# Mutating a minibinder against a PQQ repeat protein

A phenylalanine in a surface loop is the landmark of this site, with an isoleucine and a tyrosine offering more nonpolar surface and several acidic side chains offering charge. The target is a pyrrolo-quinoline quinone (PQQ) repeat domain-containing protein from Acidobacteriota, and the binder has 63 residues. Every structure and binding effect here is inferred by computation, and none is measured.

Target sequence: MRLGGFARAAVALLCLASCAAAQGETLAPSAESNSPGAFQKATQTGAVTSAVFDFELSGFSYHIAANGNGRRTKGDKTRRFNLRPDRGDYIEGLYFSGYDGNLLLVCGVTDEETGGGLVVKLEQPSMRALWRQQIPAFNLGEPLREGRRLYVTGIGFVGALDLKTGMYEWKHAGLYENAGGKFNSFELPEIKGDEVLFRERPVDNTPGKTIRVSRKTGKIVRIE

Starting binder: MKVRIRVINVGANEDGRQPAHKIIVEVSSEKEAQKIAKAFKEFVKKYILPDENVPLAIDIKKL

Backbone model:
């Protein structure tokens, strides 16, 4: 957010703080939230194949290596799991959120010659994958959950997933011409009435475009 | 400083992935990194992907 980057972060923080203040400590974001919400970004240490991603959610600590091997820890109990990226992949960035009593992970994946993203819904308490879905684009933007729907983005790509099935309700690829040829990730998607807005981040002081999509039909209404 | 420069073919899809070409270079500044990135993008366009007229994005990461 230009000035808006701080204001958008403040708005998201205000929404979370308001919900927490209204319900106290018992409103830990354990499984899901009914309000539109941003994912949180895992803490990364290291880089490339030595990267490790750490986060805490609902009283558990999570540790995920670049190859997708993970563990969930509480006290002296540990449960291992694996995100199963393709052979040779490493994870580039990881977002997490709770949903429906389960865990959602959104991460970039790359083998140095190609790249994209991966969305995994992990069942609690087993940590088995309920489903996995690809995002066919580099440089993932921050995802946005709206109820049962997840909006995901990358370079030249916007889409909406059904969080129950992991299937795309709609997707639009090849948006790079409409972004003026200076490709970057999108900002956090924004819901405005019957539309979801995907704002491309500015590059080299050139304003990005905004892609407006109908929430009802999934069709692009306007690119501006 | 040491940077990774990727030139990403955003118009292609290889099994749900975007292909990329990369170099790792030692540079003295971010301006030098950007200059090299532009040159590398033109190299990819001219010698690796000639006649494809594909959209290419640049990604620079400090290592």
């Amino acid at each position: 957010m230009r000035l808006g980057g701080f204001a958008r972060a403040a708005v998201a923080l205000l929404c979370l703080a308001s919900c927490a203040a209204a319900q106290g400590e018992t409103l830990a974001p354990s499984a899901e939230s009914n309000s539109p919400g941003a994912f949180q970004k895992a803490t990364q240490t290291g880089a490339v194949t030595s990267a490790v991603f750490d986060f805490e959610l609902s009283g558990f600590s999570y540790h995920i290596a670049a190859n997708g091997n993970g563990r969930r820890t509480k006290g002296d109990k540990t449960r291992r799991f694996n995100l199963r990226p393709d052979r040779g992949d490493y994870i580039e960035g990881l977002y997490f959120s709770g949903y429906d009593g389960n865990l959602l992970l959104v991460c970039g994946v790359t083998d140095e010659e190609t790249g994209g993203g991966l969305v995994v819904k992990l069942e609690q308490p087993s940590m088995r994958a309920l489903w996995r879905q690809q995002i066919p684009a580099f440089n993932l933007g921050e995802p946005l959950r709206e109820g049962r729907r997840l909006y995901v983005t990358g370079i030249g790509f916007v889409g909406a997933l059904d969080l129950k099935t992991g299937m795309y309700e709609w997707k639009h690829a090849g948006l790079y011409e409409n972004a003026g040829g200076k490709f970057n990730s999108f900002e956090l998607p924004e819901i405005k009435g019957d539309e979801v807005l995907f704002r491309e981040r500015p590059v080299d002081n050139t304003p990005g475009k905004t892609i407006r999509v109908s929430r009802k039909t999934g069709k692009i209404v306007r690119i501006e | 400083m040491k940077v990774r420069i990727r030139v990403i073919n955003v118009g292609a899809n290889e099994d749900g992935r975007q292909p990329a070409h990369k170099i790792i270079v030692e540079v003295s500044s971010e301006k030098e990194a950007q200059k090299i990135a532009k040159a590398f993008k033109e190299f990819v366009k001219k010698y690796i992907l000639p006649d494809e007229n594909v959209p290419l994005a640049i990604d620079i990461k400090k290592l």

The phenylalanine is target F138, and binder R6, I8, Q18 and A20 gather around it. Binder Q18 and A20, on strand 2, form backbone hydrogen bonds with target G115 and E113. Binder R4 and R6 make salt bridges to target E92, binder R17 to target D86 and D89, and binder K22 to target E112. Every mutation is in the binder, and each design is built on and compared with the template, meaning the best design so far.

1. The G11K variant is predicted to bind more strongly. The binder's loop glycine only grazes target Y176, whereas lysine packs against it. Lysine has a long hydrocarbon stem beneath its charge, which can plausibly cover part of an aromatic ring. Nearby, binder I8 gains contact with target I155 and binder V10 with target G174, so the benefit may be spread across the patch. Binder K22 stops packing on target E112 but keeps its salt bridge. This design becomes the template.

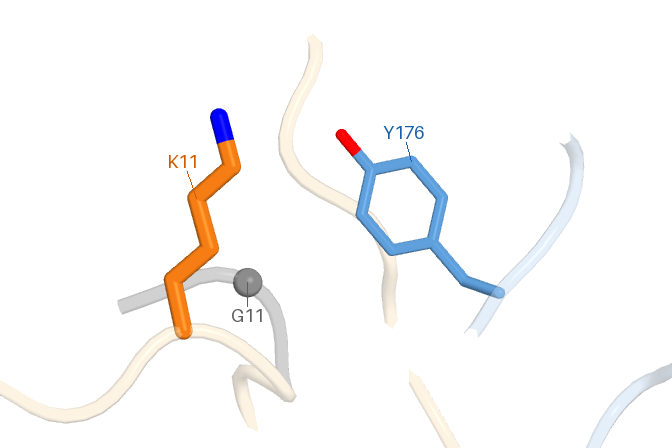
G11K beside target Y176, with the old side chain in gray, the new one in orange and target residues in blue. These views use one predicted model apiece and draw its polar contacts as dashes; the text counts only contacts that most of the models share.

2. The way I read the prediction, R17H/K22H is a loss for binding. Histidine at loop position 17 keeps the hydrogen bond to target T114 and the packing on T114 and G115, but gives up the salt bridges to target D86 and D89. On strand 2, binder H22 likewise loses the bridge to target E112. Histidine is shorter than either original residue and mostly uncharged at neutral pH, so it is a poor partner for carboxylates. This pair alone cannot tell us which loss matters more, and the template stays.

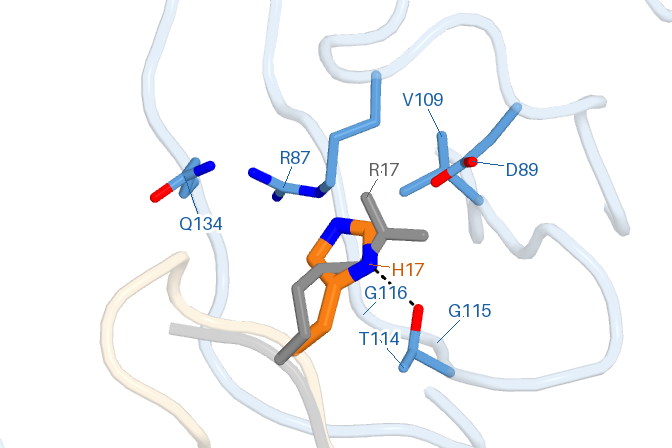
R17H with target D89, T114, G115 and their neighbors.

3. The A12P/P19K variant is predicted to leave this binder better able to bind the target. Binder A12, in the loop, hardly reaches target P136, while proline packs on both P136 and A173. Binder V10 also picks up target I155. On strand 2, position 19 just brushes target E113 and T114 as either proline or lysine. The contacts point toward P12, whose ring suits a nonpolar patch and may stiffen the loop, but removing a proline from a strand could help too. Both mutations join G11K in the template.

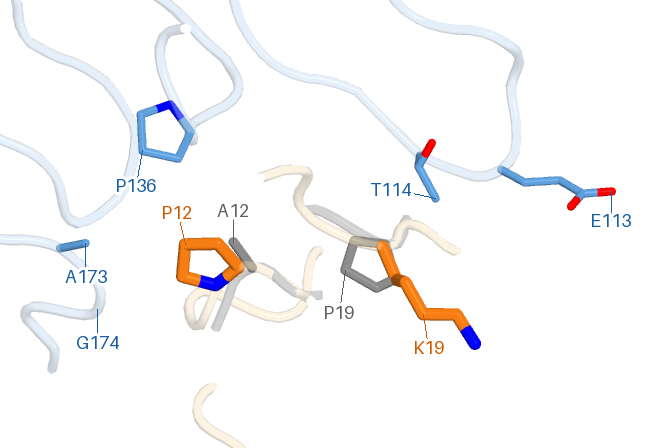
A12P/P19K with target E113, T114, P136, A173 and G174.

4. For mutant G16A/A57P, predicted target binding is greatly diminished. Binder loop position 16 goes from skimming target Q134, I135 and P136 to skimming only P136, and position 57 on strand 3 still packs on target I155. The losses lie elsewhere: binder V10 leaves target I155 and G174, and binder P12 leaves target P136, despite a new salt bridge from binder D15 to target K171. Alanine may restrict a turn that glycine makes easily, or proline, lacking a backbone NH, may disturb the strand. Neither mutation is kept.

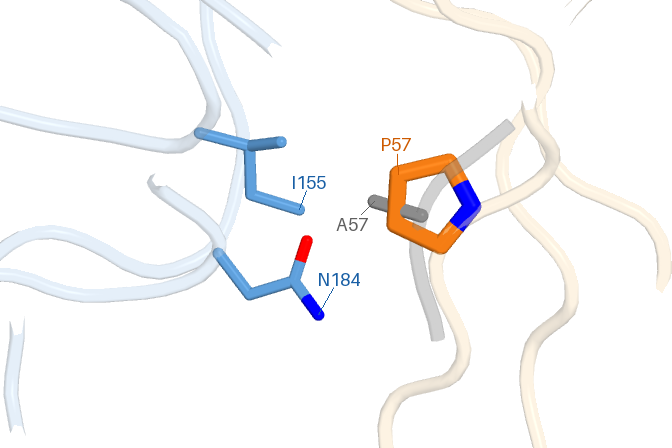
A57P near target I155 and N184.

5. The I8Y variant is expected to bind much less strongly. Isoleucine on strand 1 packs on target F138, and tyrosine touches both F138 and I155, with binder V10 also reaching target Y176. However, binder Q18 loses its packing on target P136 and F138, and binder R17 loses its hydrogen bond to the backbone of target T114. The larger ring seems to make its contacts at its neighbors' expense, so the template retains I8.

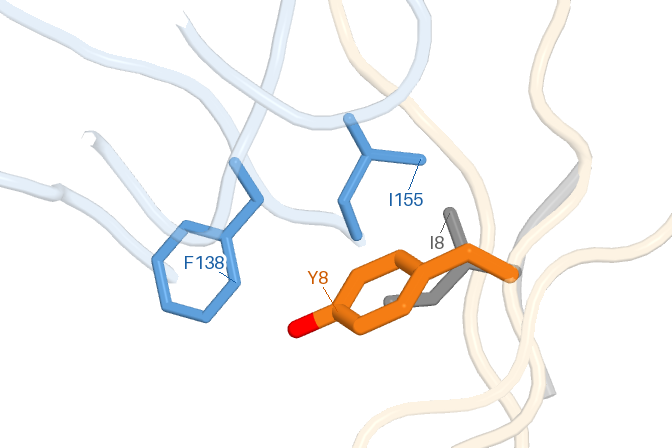
I8Y with target F138 and I155.

6. As I see the model, K22I is a non-event for binding. The salt bridge from binder strand 2 to target E112 gives way to simple packing on the same residue. That bridge looks dispensable, perhaps because water competes for both charges. This makes R17H the likelier cause of the loss in design 2, although histidine at 22 is not tested alone. The template keeps K22.

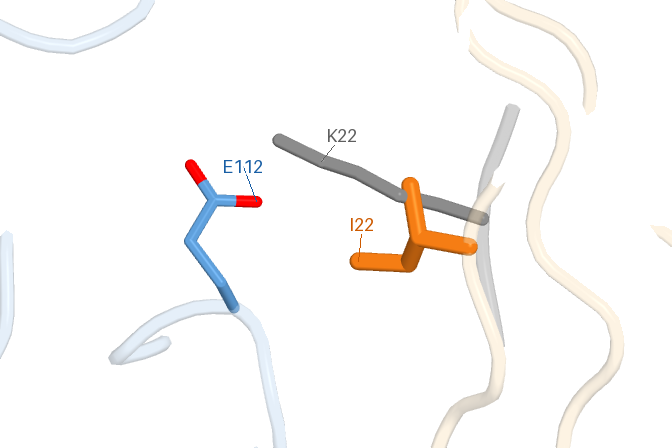
K22I next to target E112.

7. The D15N variant is expected to leave this binder about as able to bind the target. This loop residue hydrogen-bonds to target Q134 through its own backbone, which asparagine does just as aspartate does. The negative charge appears to contribute little. With no gain, the template is unchanged.

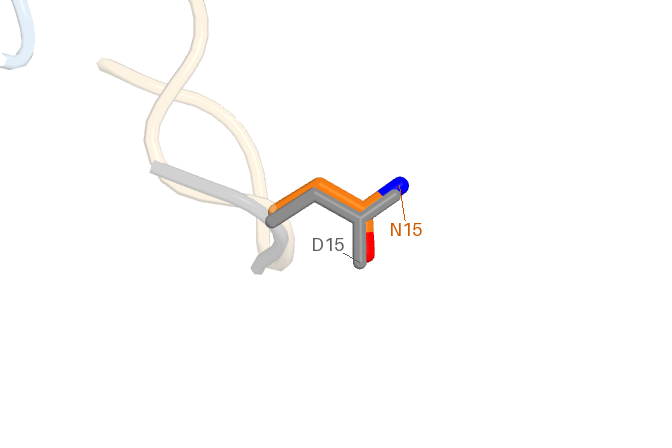
D15N, with no target residue close enough to be drawn.

8. With R6K/R17E, computed target binding is sharply diminished. Binder E17 still packs on target T114 and G115, but it loses the hydrogen bond to the T114 backbone and puts a negative charge beside target D86 and D89, turning attraction into likely repulsion. On strand 1, binder K6 keeps its positive charge yet loses both the salt bridge to target E92 and the packing on target F138. Lysine lacks arginine's reach and flat guanidinium group, which may explain that. Either mutation could be costly, and both are dropped.

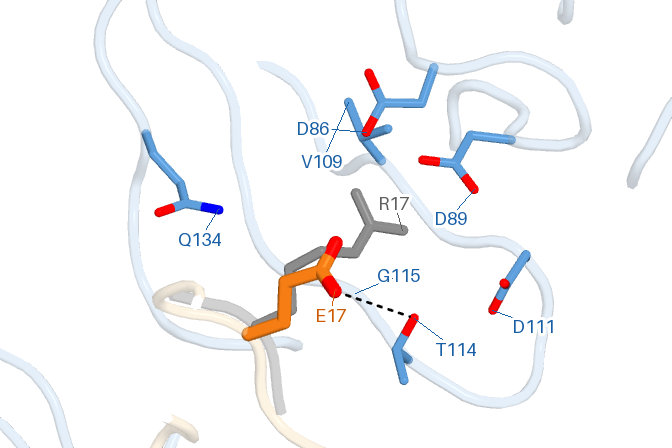
R17E among target D86, D89, D111, T114 and G115.

9. The E30K variant is predicted to bind about as strongly. Position 30 is in the binder's helix and has no lasting contact with the target under either charge. Binder V10 slips off target I155 in this model, with no evident cost. A charge reversal away from the interface seems to matter little, and the template stays.

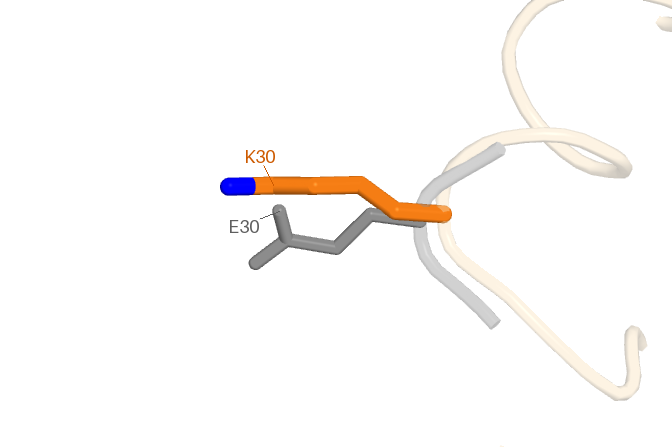
E30K, with no target residue near enough to be shown.

10. I read I8K as a large predicted loss for binding. Lysine keeps the contact from strand 1 to target F138, reaches target I155 and hydrogen-bonds to target N139. Binder R6 gains a hydrogen bond to target T110, and binder V10 and V54 touch target Y176. Against that, binder R6 comes off target F138, V10 off target G174 and P12 off target P136. As with tyrosine, a longer and more polar side chain adds contacts while unsettling others. Compact, nonpolar isoleucine appears to fit best of the three, and it remains.

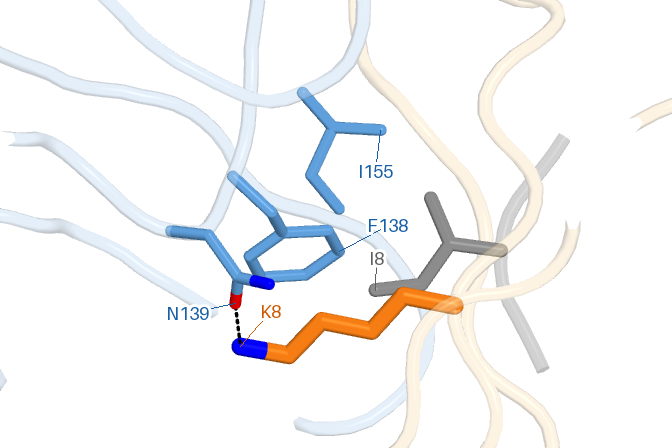
I8K with target F138, N139 and I155.

11. The R6Q/K61R variant is predicted to leave this binder far less able to bind the target. Binder Q6 still packs on target F138 but cannot form a salt bridge to target E92. On strand 3, position 61 goes from grazing target V48 to bridging E92 and hydrogen-bonding to target N139, which binder D59 now also reaches. Meanwhile binder P12, R17 and Q18 lose contacts with target A173, the T114 backbone and P136, respectively. Reaching E92 from another position evidently does not restore the original arrangement, and the pair is discarded.

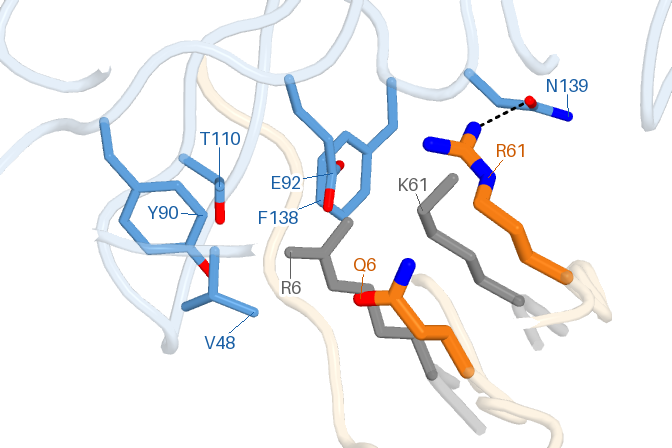
R6Q/K61R with target V48, Y90, E92, T110, F138 and N139.

12. For mutant A57L/I58Q, modelled target binding is greatly diminished. On strand 3, leucine extends alanine's packing on target I155 to include N184, while position 58 loses its faint contact with N184. Binder D15 also loses its backbone hydrogen bond to target Q134. These small changes do not readily explain so large a drop. Leucine may crowd the interface, or glutamine may weaken the binder's own nonpolar packing. The template is unchanged.

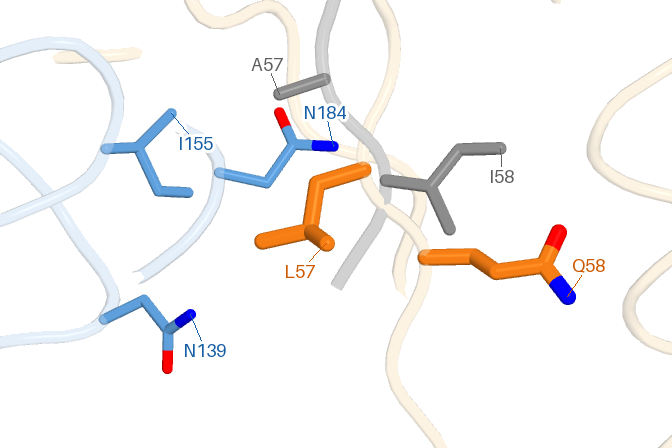
A57L/I58Q near target N139, I155 and N184.

13. The R17A/Q18Y variant is expected to bind far less strongly. The model cannot place this binder with confidence, so only the old contacts can guide us. Alanine cannot reproduce the salt bridges from binder R17 to target D86 and D89. Binder Q18 packs along target P136, A137 and F138 and hydrogen-bonds to the backbones of target F138 and I155, a close fit that a tyrosine ring would struggle to copy. The two effects cannot be separated, and neither mutation is kept.

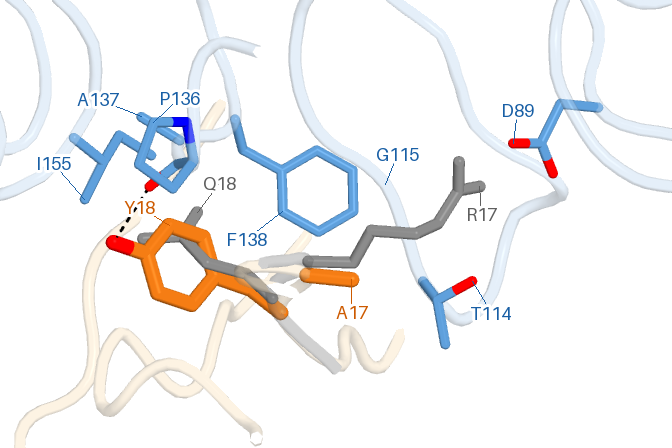
R17A/Q18Y with target D89, T114, G115, P136, A137, F138 and I155.

14. To my eye, G16N is a non-event for predicted binding. Asparagine skims target Q134, I135 and P136 just as the binder's loop glycine does. There is evidently room for a side chain, so bulk at 16 is an unlikely explanation for design 4. Asparagine adopts glycine-like turn conformations more readily than alanine, however, so either G16A or A57P could still be responsible there. The template keeps G16.

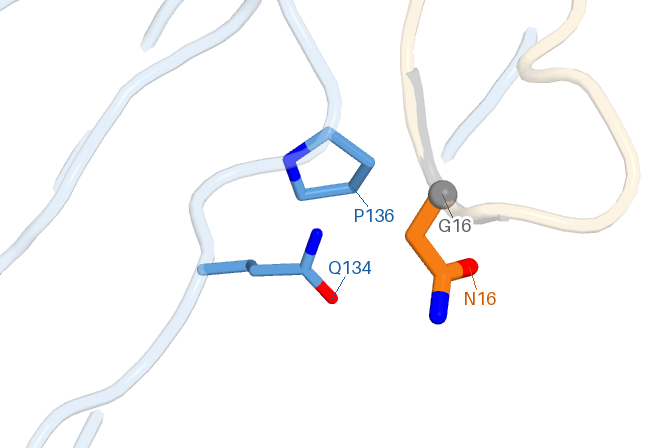
G16N near target Q134 and P136.

15. The D15N/R17V variant is expected to leave this binder much less able to bind the target. Valine retains only packing on target T114, losing arginine's salt bridges and hydrogen bonds, and binder N15 drifts out of its backbone bond to target Q134. Since D15N alone is neutral in design 7, R17V is the likely cause. A short hydrocarbon has nothing to offer the two aspartates, and the template stays.

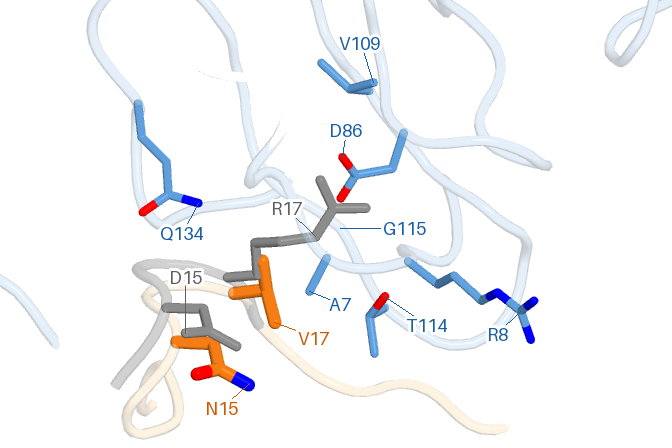
D15N/R17V with target D86, T114, G115, Q134 and their neighbors.

16. With I58L, predicted target binding is about preserved. Both side chains on binder strand 3 only brush target N184. The swap conserves size and nonpolar character, which fits the idea that position 58 serves the binder's fold, though it does not settle the cause in design 12. The template keeps I58.

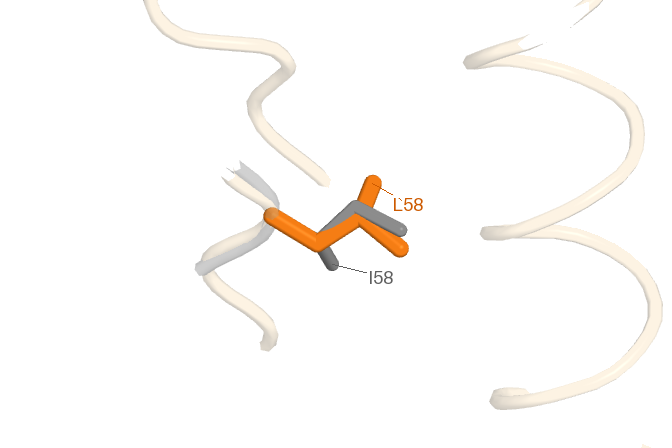
I58L, with no target residue within drawing range.

17. The R6Q variant is predicted to bind less strongly. Glutamine on strand 1 loses the salt bridge to target E92 and hardly touches target F138. Binder I8 also comes off F138, while binder R17 and Q18 lose contacts with the target T114 backbone and P136. This isolates a contribution from arginine, which seems to supply both charge and packing while steadying its neighbors. The drop is smaller than in design 11, suggesting that K61R adds to the harm there. R6 stays.

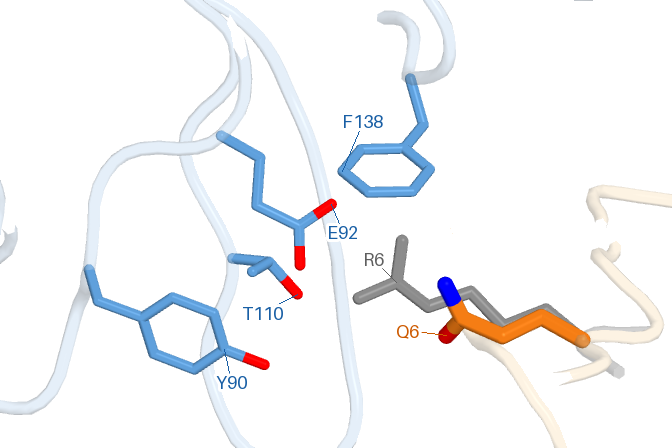
R6Q with target Y90, E92, T110 and F138.

18. The way I read the prediction, R4G/L63Y makes little difference to binding. Glycine on strand 1 gives up the salt bridge to target E92, and tyrosine at the binder's C-terminus packs on target V48 as leucine does. Unless the two mutations offset each other, R4 is the more expendable of the two arginines at E92. Neither mutation is adopted.

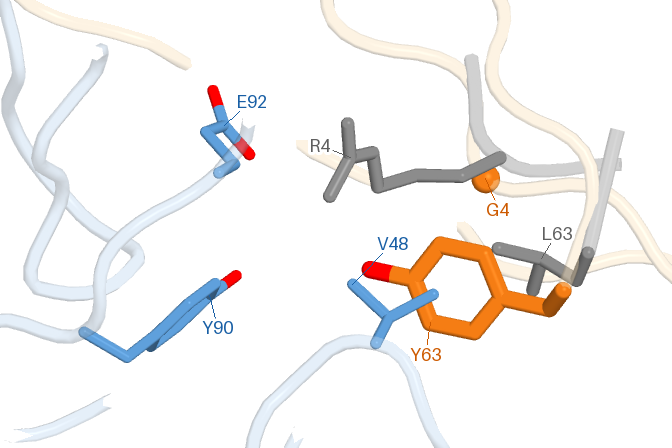
R4G/L63Y with target V48, Y90 and E92.

The best design overall is design 3, carrying G11K/A12P/P19K. It is predicted to bind far better than the starting binder, with a confidently modelled interface. The contact between binder K11 and target Y176 is not a steady feature of this final model, so that mutation's benefit may be partly indirect.

Final binder: MKVRIRVINVKPNEDGRQKAHKIIVEVSSEKEAQKIAKAFKEFVKKYILPDENVPLAIDIKKL

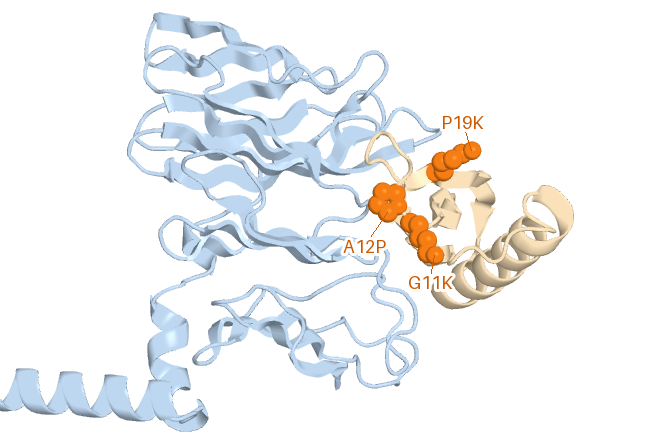
The final complex, with the target in pale blue, the binder in pale orange and the side chains that differ from the start as orange spheres.

The predictions favor a binder with two arginines: R17 facing target D86, D89 and T114, and R6 spanning target E92 and F138. Around F138 they favor a compact nonpolar residue at binder position 8, and the best design keeps glutamine at 18 and the backbone pairing of strand 2, although Q18 is never varied alone. The favored loop has lysine at 11 and proline at 12, the latter introduced together with lysine at 19, and it lays V10 and P12 against target P136, I155, A173 and G174.

Binder positions 4, 15, 16, 22, 30 and 63 tolerate at least one substitution in the models, as does 58 when it stays nonpolar. The predictions argue against short, neutral or acidic residues at 17, against replacing R6, and against long or polar side chains at 8. They also suggest keeping alanine at 57, though its replacements appear only in pairs. Above all, they disfavor new contacts that come at the expense of the existing fit around target F138, P136 and T114.